Nanobody design against a Pseudomonas helix-turn-helix protein

Target sequence: MDVKQAFGIALRNARKRQKLTQEDFSIVSSRTYLSCLERGTKAVSLEKVVELTERLGIHPLALIVETFLVIDPGLDLEQLVDSVKSEMKKPS

Starting nanobody, numbered sequentially along the chain: QVQLQESGGGLVQAGGSLRLSCAASGSILEIYYYTWYRQAPGKQREWVATMTDNGIAAYASSVEGRFTLSRDNAKNTVYLQMNSLKPEDTAVYYCNLRSLTDPYWGQGTQVTVSS

Predicted complex (target, then binder):
């Protein structure tokens, strides 16, 4: 599964958990563009992730993490967080 | 805590069909993603298909059009219908269910497709 497809699945699932429709995002994104993101036909910018997650009421990293959980459903979230912390401390 | 039981594997001739089942028991609230993987001997585990708790399904290109996910909420069971089977579909098939934080794995069921 590619990352655009995974992001689209994660975005739609997060939206559905909040009981929001695509029309509820009209102020931050067109319905046509949102549909493309959810179908995985368009890439998303970090700016758009921030805007979408403000409407969802979640942190941008929550949506990004869920995207990678869709790609690799076997990920242990605690281990992933620990790995991120370790990677941020690595000397260059 | 979720426990999974896979079934439905076996030996089938090329062109045949099988239906895999993955039955869940325990606390299945908060399961959002239902995934099948497969692993052939000497190969890496390969993603096959994923379905969300709201019924959106995605498939690997190698199986799209031949395999179909479905779910029976009353039985807490997810199914993988495998049609037009090919020898390259031979593998151990694993069911994975996950919440946002925790994954759960089955032990696998063998599928063997003879030419």
């Amino acid at each position: 599964m590619d990352v655009k497809q995974a992001f689209g699945i994660a975005l739609r699932n997060a939206r559905k958990r909040q009981k929001l429709t695509q029309e509820d995002f009209s102020i931050v994104s067109s319905r046509t563009y949102l549909s493309c993101l959810e179908r995985g036909t368009k890439a998303v910018s970090l700016e758009k992730v921030v805007e979408l997650t403000e409407r969802l009421g979640i942190h941008p990293l929550a949506l990004i993490v869920e995207t990678f959980l869709v790609i690799d459903p076997g990920l242990d979230l605690e281990q992933l967080v620990d790995s991120v912390k370790s990677e941020m401390k690595k000397p260059s | 805590q979720v426990q999974l039981q896979e079934s439905g594997g076996g030996l089938v001739q090329a062109g045949g069909s099988l239906r895999l089942s993955c039955a869940a028991s325990g606390s299945i609230l908060e399961i959002y993603y239902y995934t099948w993987y497969r692993q052939a001997p000497g190969k890496q585990r390969e993603w096959v298909a994923t379905m969300t708790d709201n019924g959106i399904a995605a498939y690997a290109s190698s199986v799209e059009g031949r395999f179909t996910l479905s779910r029976d909420n009353a039985k807490n069971t997810v199914y993988l219908q495998m049609n037009s089977l090919k020898p390259e579909d031979t593998a151990v098939y694993y069911c994975n269910l996950r919440s946002l934080t925790d994954p759960y794995w089955g032990q696998g069921t063998q599928v063997t497709v003879s030419s």

All structures and binding changes described here are computed predictions, not laboratory measurements.

1. What happens when the starting nanobody receives N96D and R98K, both in CDR3?

Result: The candidate is predicted to bind worse. In the starting design, Asn96 and Arg98 rest against the target's Pro73, and Arg98 also touches the target's Leu69 and hydrogen-bonds to the backbone of Pro73 and Leu75. The candidate has no reliable pose, so its contacts are unknown. Lysine may bridge backbone groups less well than arginine, and aspartate may be unwelcome near an acidic loop, but the effects cannot be separated. Neither mutation is kept.

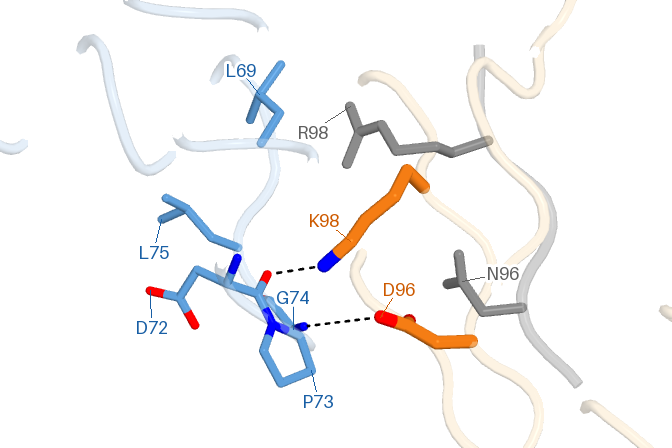
R98K and N96D are shown beside the target's Leu69 and Asp72 to Leu75, with old side chains in gray, new ones in orange and target residues in blue. Each close-up shows one of several predicted models, with close polar atoms joined by dashes; the description keeps to bonds found in a majority of the models.

2. How does the nanobody respond to I56V in CDR2 with R98H in CDR3?

Result: Predicted affinity is about the same. Val56 lies against the target's Arg12, as isoleucine does. His98 preserves the contacts with the target's Leu69 and Pro73 and the hydrogen bonds to the loop backbone, while the binder's Pro103 gains contact with the target's Asp76. Hydrogen bonding may therefore matter more at position 98 than a full positive charge. The starting design remains the best design so far.

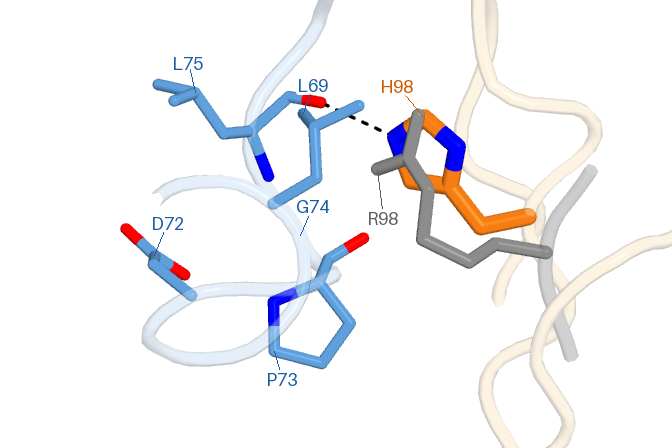
R98H is shown with the target's Leu69 and Asp72 to Leu75.

3. What if I56V is paired with T101S in CDR3?

Result: Predicted binding is essentially unchanged. Val56 touches the target's Arg12 and now Lys16 too. The binder's Thr101 leans on the target's Leu77, whereas Ser101 forms a backbone-to-backbone hydrogen bond with it. Each mutation removes one carbon, and the pair appears tolerated, but it is not carried forward.

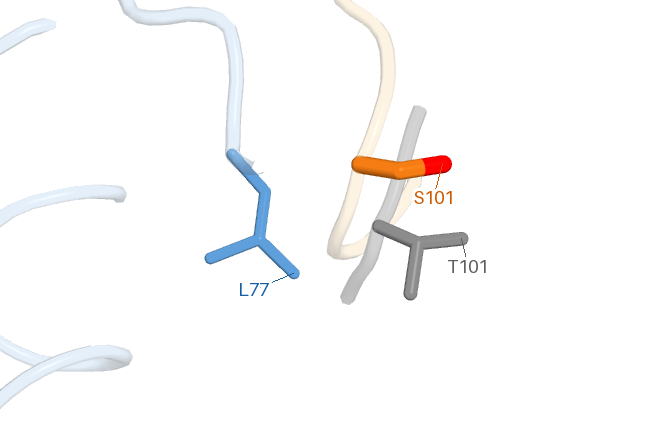
T101S is shown next to the target's Leu77.

4. What is the effect of R98M and P103I, both in CDR3?

Result: Predicted affinity falls sharply, and the pair is dropped. Before the change, the binder's Arg98 bonds to the target's loop backbone and its Pro103 sits against the target's Gly74. The candidate cannot be placed with confidence. Methionine's side chain cannot donate hydrogen bonds, and losing proline may loosen CDR3, so either mutation could be responsible.

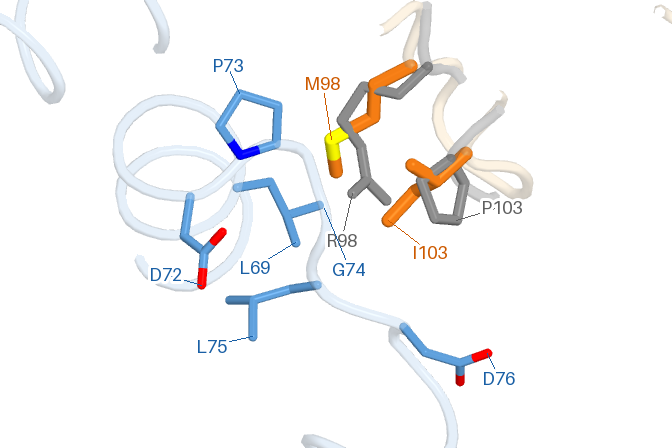
R98M and P103I, laid onto the earlier design's pose, are shown with the target's Leu69 and Asp72 to Asp76.

5. How do T35F in CDR1 and T50F in CDR2 affect the complex?

Result: They are predicted to destabilize it and are not kept. The binder's Thr35 touches the target's Pro73, while its Thr50 only grazes the target's Met1. No dependable pose emerges with the phenylalanines. Two large rings may crowd a surface shaped by small side chains, though this remains an inference.

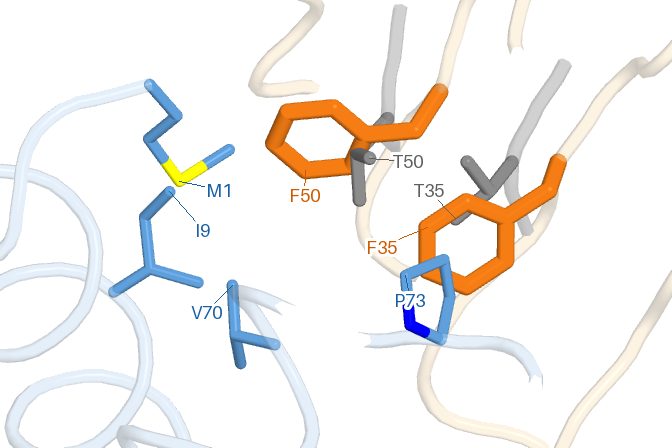
T35F and T50F are shown with the target's Met1, Ile9, Val70 and Pro73.

6. What follows from Y33R in CDR1 together with R98H and T101N in CDR3?

Result: This is a much poorer predicted binder, and it is discarded. In the starting design, Tyr33 hydrogen-bonds to the target's Glu66 and lies against Glu66 and Val70 on the same helix. The candidate's pose is too uncertain to read. Because R98H is tolerated in candidate 2, suspicion falls on Y33R or on T101N, which alters the contact point with the target's Leu77. Arginine could in principle pair with Glu66, but it lacks tyrosine's rigid ring.

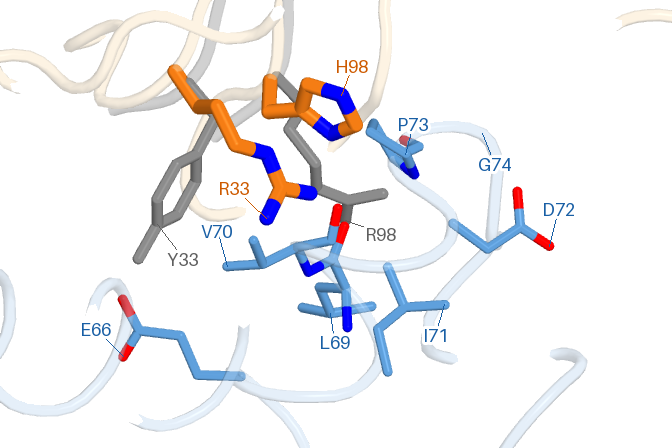
Y33R and R98H, laid onto the earlier design's pose, are shown with the target's Glu66 and Leu69 to Gly74.

7. How does the design fare with I56L in CDR2 and L100Q in CDR3?

Result: Predicted affinity falls, so neither is retained. The binder's Ile56 and Leu100 rest on the target's Arg12 and Glu66, respectively, and the candidate gives no trustworthy replacement contacts. Charged side chains have nonpolar stems that hydrocarbon groups can cover. Moving the branch at position 56 or making position 100 polar might spoil that fit.

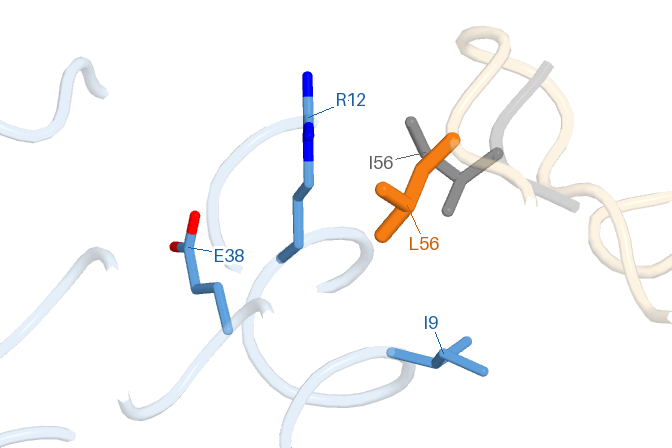
I56L is shown with the target's Ile9, Arg12 and Glu38.

8. What do T52S and I56T in CDR2 do alongside L100N in CDR3?

Result: The candidate is predicted to bind worse and is set aside. The original side chains at binder positions 52, 56 and 100 touch the target's Asn13, Arg12 and Glu66, respectively. With no settled pose, the new contacts cannot be assessed. Threonine resembles the tolerated valine in shape but is polar, and Leu100 again gives way to an amide, so lost hydrophobic surface is a plausible cause.

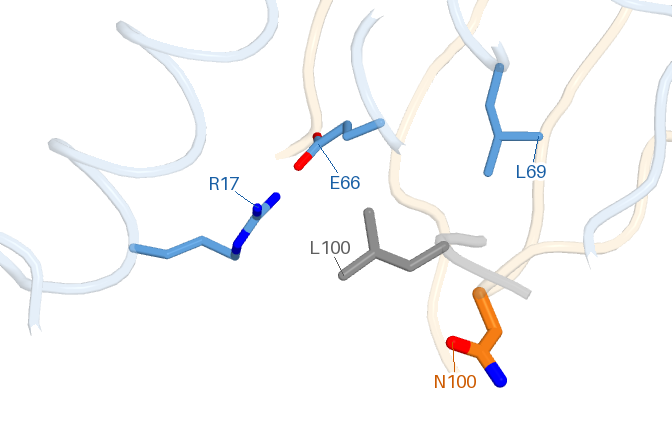
L100N is shown with the target's Arg17, Glu66 and Leu69.

9. What comes of Y33L in CDR1 with T52N and D53G in CDR2?

Result: The trio is predicted to destabilize the complex greatly and is not adopted. In the starting design, Tyr33 bonds to the target's Glu66, while Thr52 touches the target's Asn13 and Asp53 hydrogen-bonds to it. The candidate has no reliable placement. Neither leucine nor glycine can supply those side-chain hydrogen bonds, so the binder may lose its hold on two helices at once.

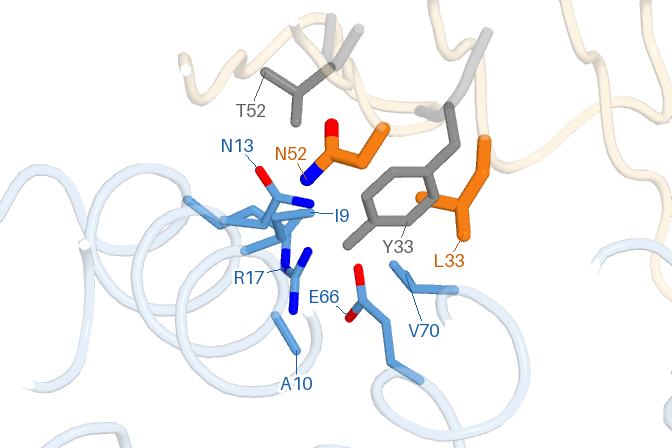
Y33L and T52N are shown with the target's Ile9, Ala10, Asn13, Arg17, Glu66 and Val70.

10. What happens with T52S and I56V in CDR2 plus D102R in CDR3?

Result: Predicted affinity rises sharply, and all three are carried forward in the new best design so far. Ser52 keeps contact with the target's Asn13 and adds a hydrogen bond to it. Val56 extends its contacts from the target's Arg12 to Ile9, Asn13 and Lys16. Where the binder's Asp102 has no steady partner, Arg102 forms a salt bridge with the target's Asp76. The binder's Tyr33 and framework Trp47 also reach the target's Ile9 and Gln5, respectively, while Leu100 leaves the target's Glu66. Smaller CDR2 side chains may let the helix sit closer, and the charge reversal suits the acidic loop. Still, I56V brings no gain in candidates 2 and 3, and no single mutation can take the credit.

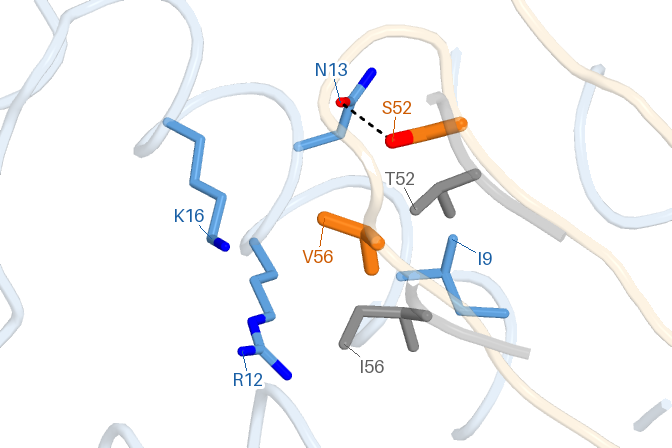
I56V and T52S are shown with the target's Ile9, Arg12, Asn13 and Lys16.

11. Starting from candidate 10, what is the effect of Y32L in CDR1 and T101A in CDR3?

Result: The candidate is predicted to bind better and becomes the best design so far. In candidate 10, Tyr32 touches and hydrogen-bonds to the target's Glu66, whereas Leu32 only brushes the target's Asn13 and Arg17. Ala101 gives up threonine's contact with the target's Glu78 but keeps the backbone hydrogen bond to Leu77, which needs no particular side chain. The binder's Asn96 gains a hydrogen bond to the backbone of the target's Pro73 as Arg98 loses one, and the binder's Pro103 shifts from the target's Leu75 to Pro73. Both mutated residues lose contacts, so these changes do not readily explain the gain.

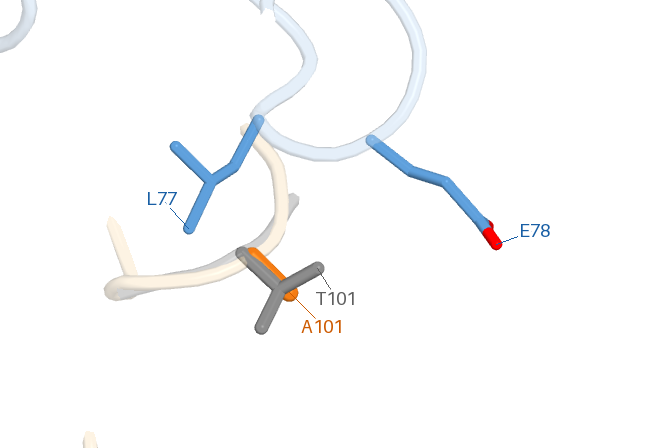
T101A is shown with the target's Leu77 and Glu78.

12. How does candidate 11 respond to Y33N in CDR1 and L100W in CDR3?

Result: The new candidate is a far poorer predicted binder, and both mutations are dropped. In candidate 11, Tyr33 spans the target's Ile9, Asn13, Glu66 and Val70, hydrogen-bonding to Asn13 and Glu66, while Leu100 lies against the target's Leu77. No convincing pose remains after the change. Asparagine is probably too short to span both helices, and tryptophan may be too bulky at position 100.

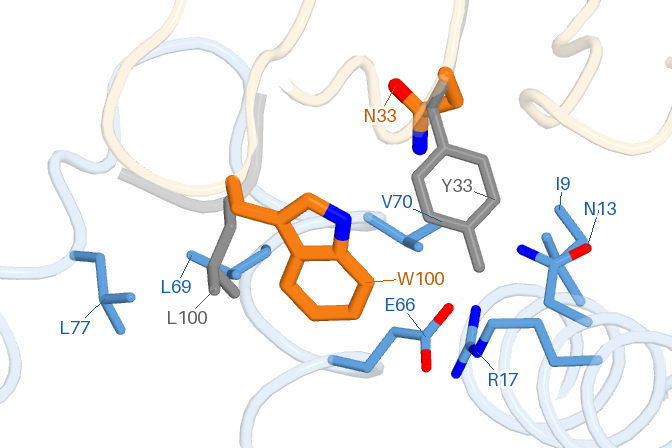
Y33N and L100W are shown with the target's Ile9, Asn13, Arg17, Glu66, Leu69, Val70 and Leu77.

13. What if candidate 11 instead receives Y59R in CDR2 and N96D in CDR3?

Result: Predicted affinity falls steeply, and the pair is not kept. Binder position 59 only skims the target's Gln5 with either side chain. Asp96 loses asparagine's hydrogen bond to the backbone of the target's Pro73, and a new contact between the binder's Trp105 and the target's Gly74 evidently does not compensate. Aspartate cannot normally donate a hydrogen bond to a backbone carbonyl. That makes N96D the likelier cause, consistent with candidate 1, although it is never tested alone.

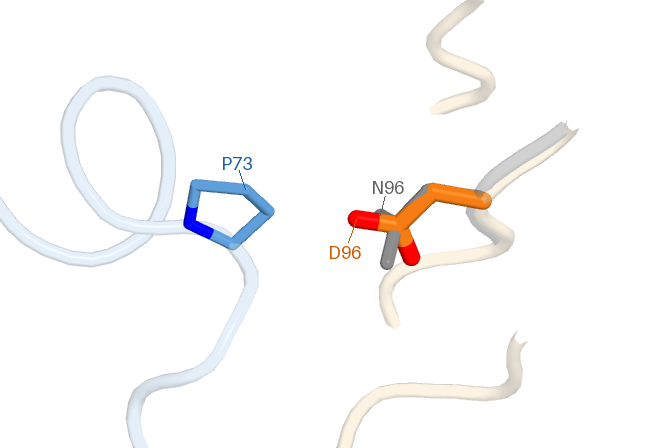
N96D is shown beside the target's Pro73.

14. What do Y33T in CDR1 and S52D in CDR2 do to candidate 11?

Result: They are predicted to destabilize the complex severely and are discarded. Of tyrosine's target partners, Thr33 retains only Val70. Asp52 trades the hydrogen bond with the target's Asn13 for a salt bridge with Arg12. The binder's Asp53 also loses its bond to Asn13, and Val56 pulls away from the target's Asn13 and Lys16. The binder's Leu32 gains contacts with the target's Asn13 and Glu66, and Arg98 bonds to the backbone of the target's Leu69. These additions, salt bridge included, apparently cannot replace the network around Asn13 and Tyr33's broad contact.

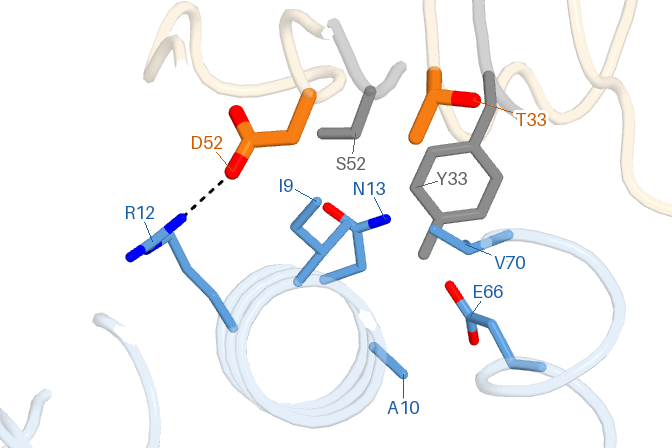
Y33T and S52D are shown with the target's Ile9, Ala10, Arg12, Asn13, Glu66 and Val70.

15. How does candidate 11 fare with S52T in CDR2 and R102G and P103G in CDR3?

Result: It is predicted to bind worse, so none is retained. Thr52 keeps serine's hydrogen bond to the target's Asn13, but the binder's Tyr33 loses hold of the target's Ile9 and Asn13. Arg102 has only faint contact with the target's loop in candidate 11, as does Gly102 here. Gly103 loses proline's close fit against the target's Pro73 and Gly74. The binder's Asn54 gains contact with Asn13, and Arg98 bonds to the backbone of the target's Leu69 and Asp72. The extra methyl at position 52 may disturb Tyr33, or the adjacent glycines may make CDR3 too flexible.

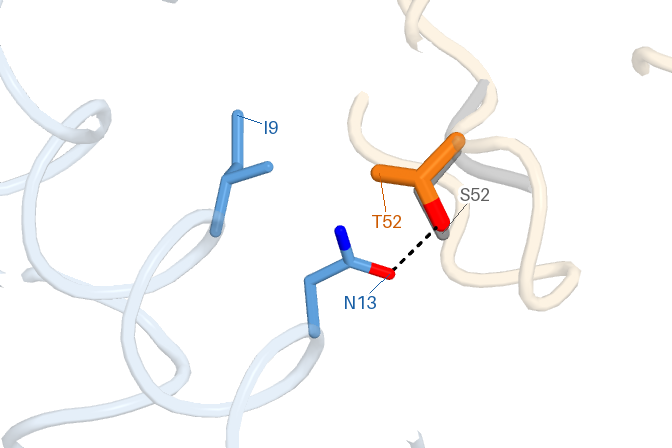
S52T is shown with the target's Ile9 and Asn13.

16. What happens when candidate 11 takes Y33I in CDR1 with N96Y and A101F in CDR3?

Result: The candidate is predicted to bind far worse and is not adopted. Beforehand, the binder's Tyr33 bridges two target helices, Asn96 bonds to the backbone of the target's Pro73, and Ala101 bonds to that of Leu77. The new pose is unresolved. Isoleucine lacks tyrosine's hydroxyl and reach, and two added rings may push CDR3 away from the target's backbone.

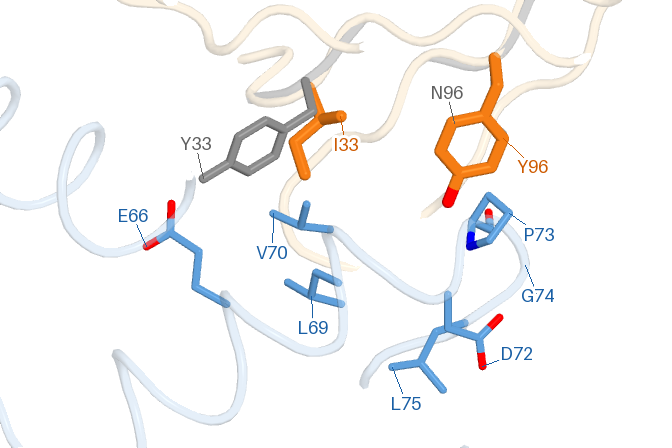
Y33I and N96Y, laid onto the earlier design's pose, are shown with the target's Glu66, Leu69, Val70 and Asp72 to Leu75.

The best design overall is candidate 11, carrying Y32L, T52S, I56V, T101A and D102R. It is predicted to bind far better than the starting nanobody, with moderate confidence in the modelled interface.

Final sequence: QVQLQESGGGLVQAGGSLRLSCAASGSILEILYYTWYRQAPGKQREWVATMSDNGVAAYASSVEGRFTLSRDNAKNTVYLQMNSLKPEDTAVYYCNLRSLARPYWGQGTQVTVSS

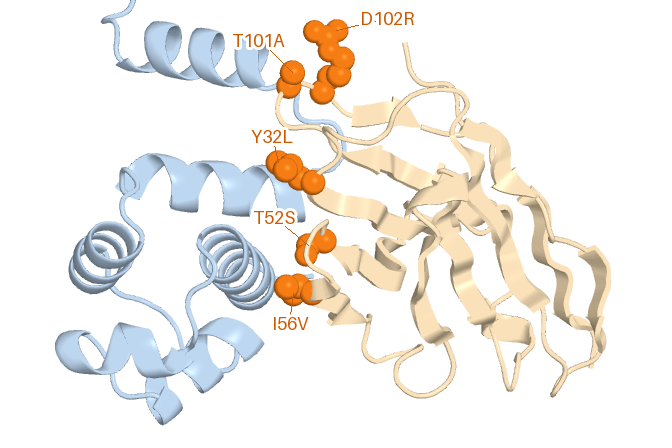
The whole final complex is shown with the target in pale blue, the binder in pale orange and the side chains that differ from the start as orange spheres.

On the target's helices, the predictions favor tyrosine at binder position 33, with its ring against Ile9 and Val70 and hydrogen bonds to Asn13 and Glu66. Every candidate replacing it is a much poorer predicted binder, though each carries other mutations too. They also favor compact polar residues around the target's Asn13 (the binder's Ser52, Asp53 and Asn54) and a small hydrophobic Val56 against the target's Arg12 and Lys16. The framework's Trp47 covers the target's Met1 and Gln5.

Along the target's Pro73 to Leu77 stretch, the predictions favor hydrogen-bond donors at binder positions 96 and 98, leucine at 100, a small residue at 101 and proline at 103, with the framework's Tyr37 and Trp105 against Pro73. Arginine at 102 suits the acidic surroundings, although its salt bridge does not persist in the final model. With the caution that no mutation is tested alone, the predictions argue against aspartate at 52 or 96, polar replacements at 56 or 100, added bulky rings at 35, 50, 96, 100 or 101, and the loss of Pro103.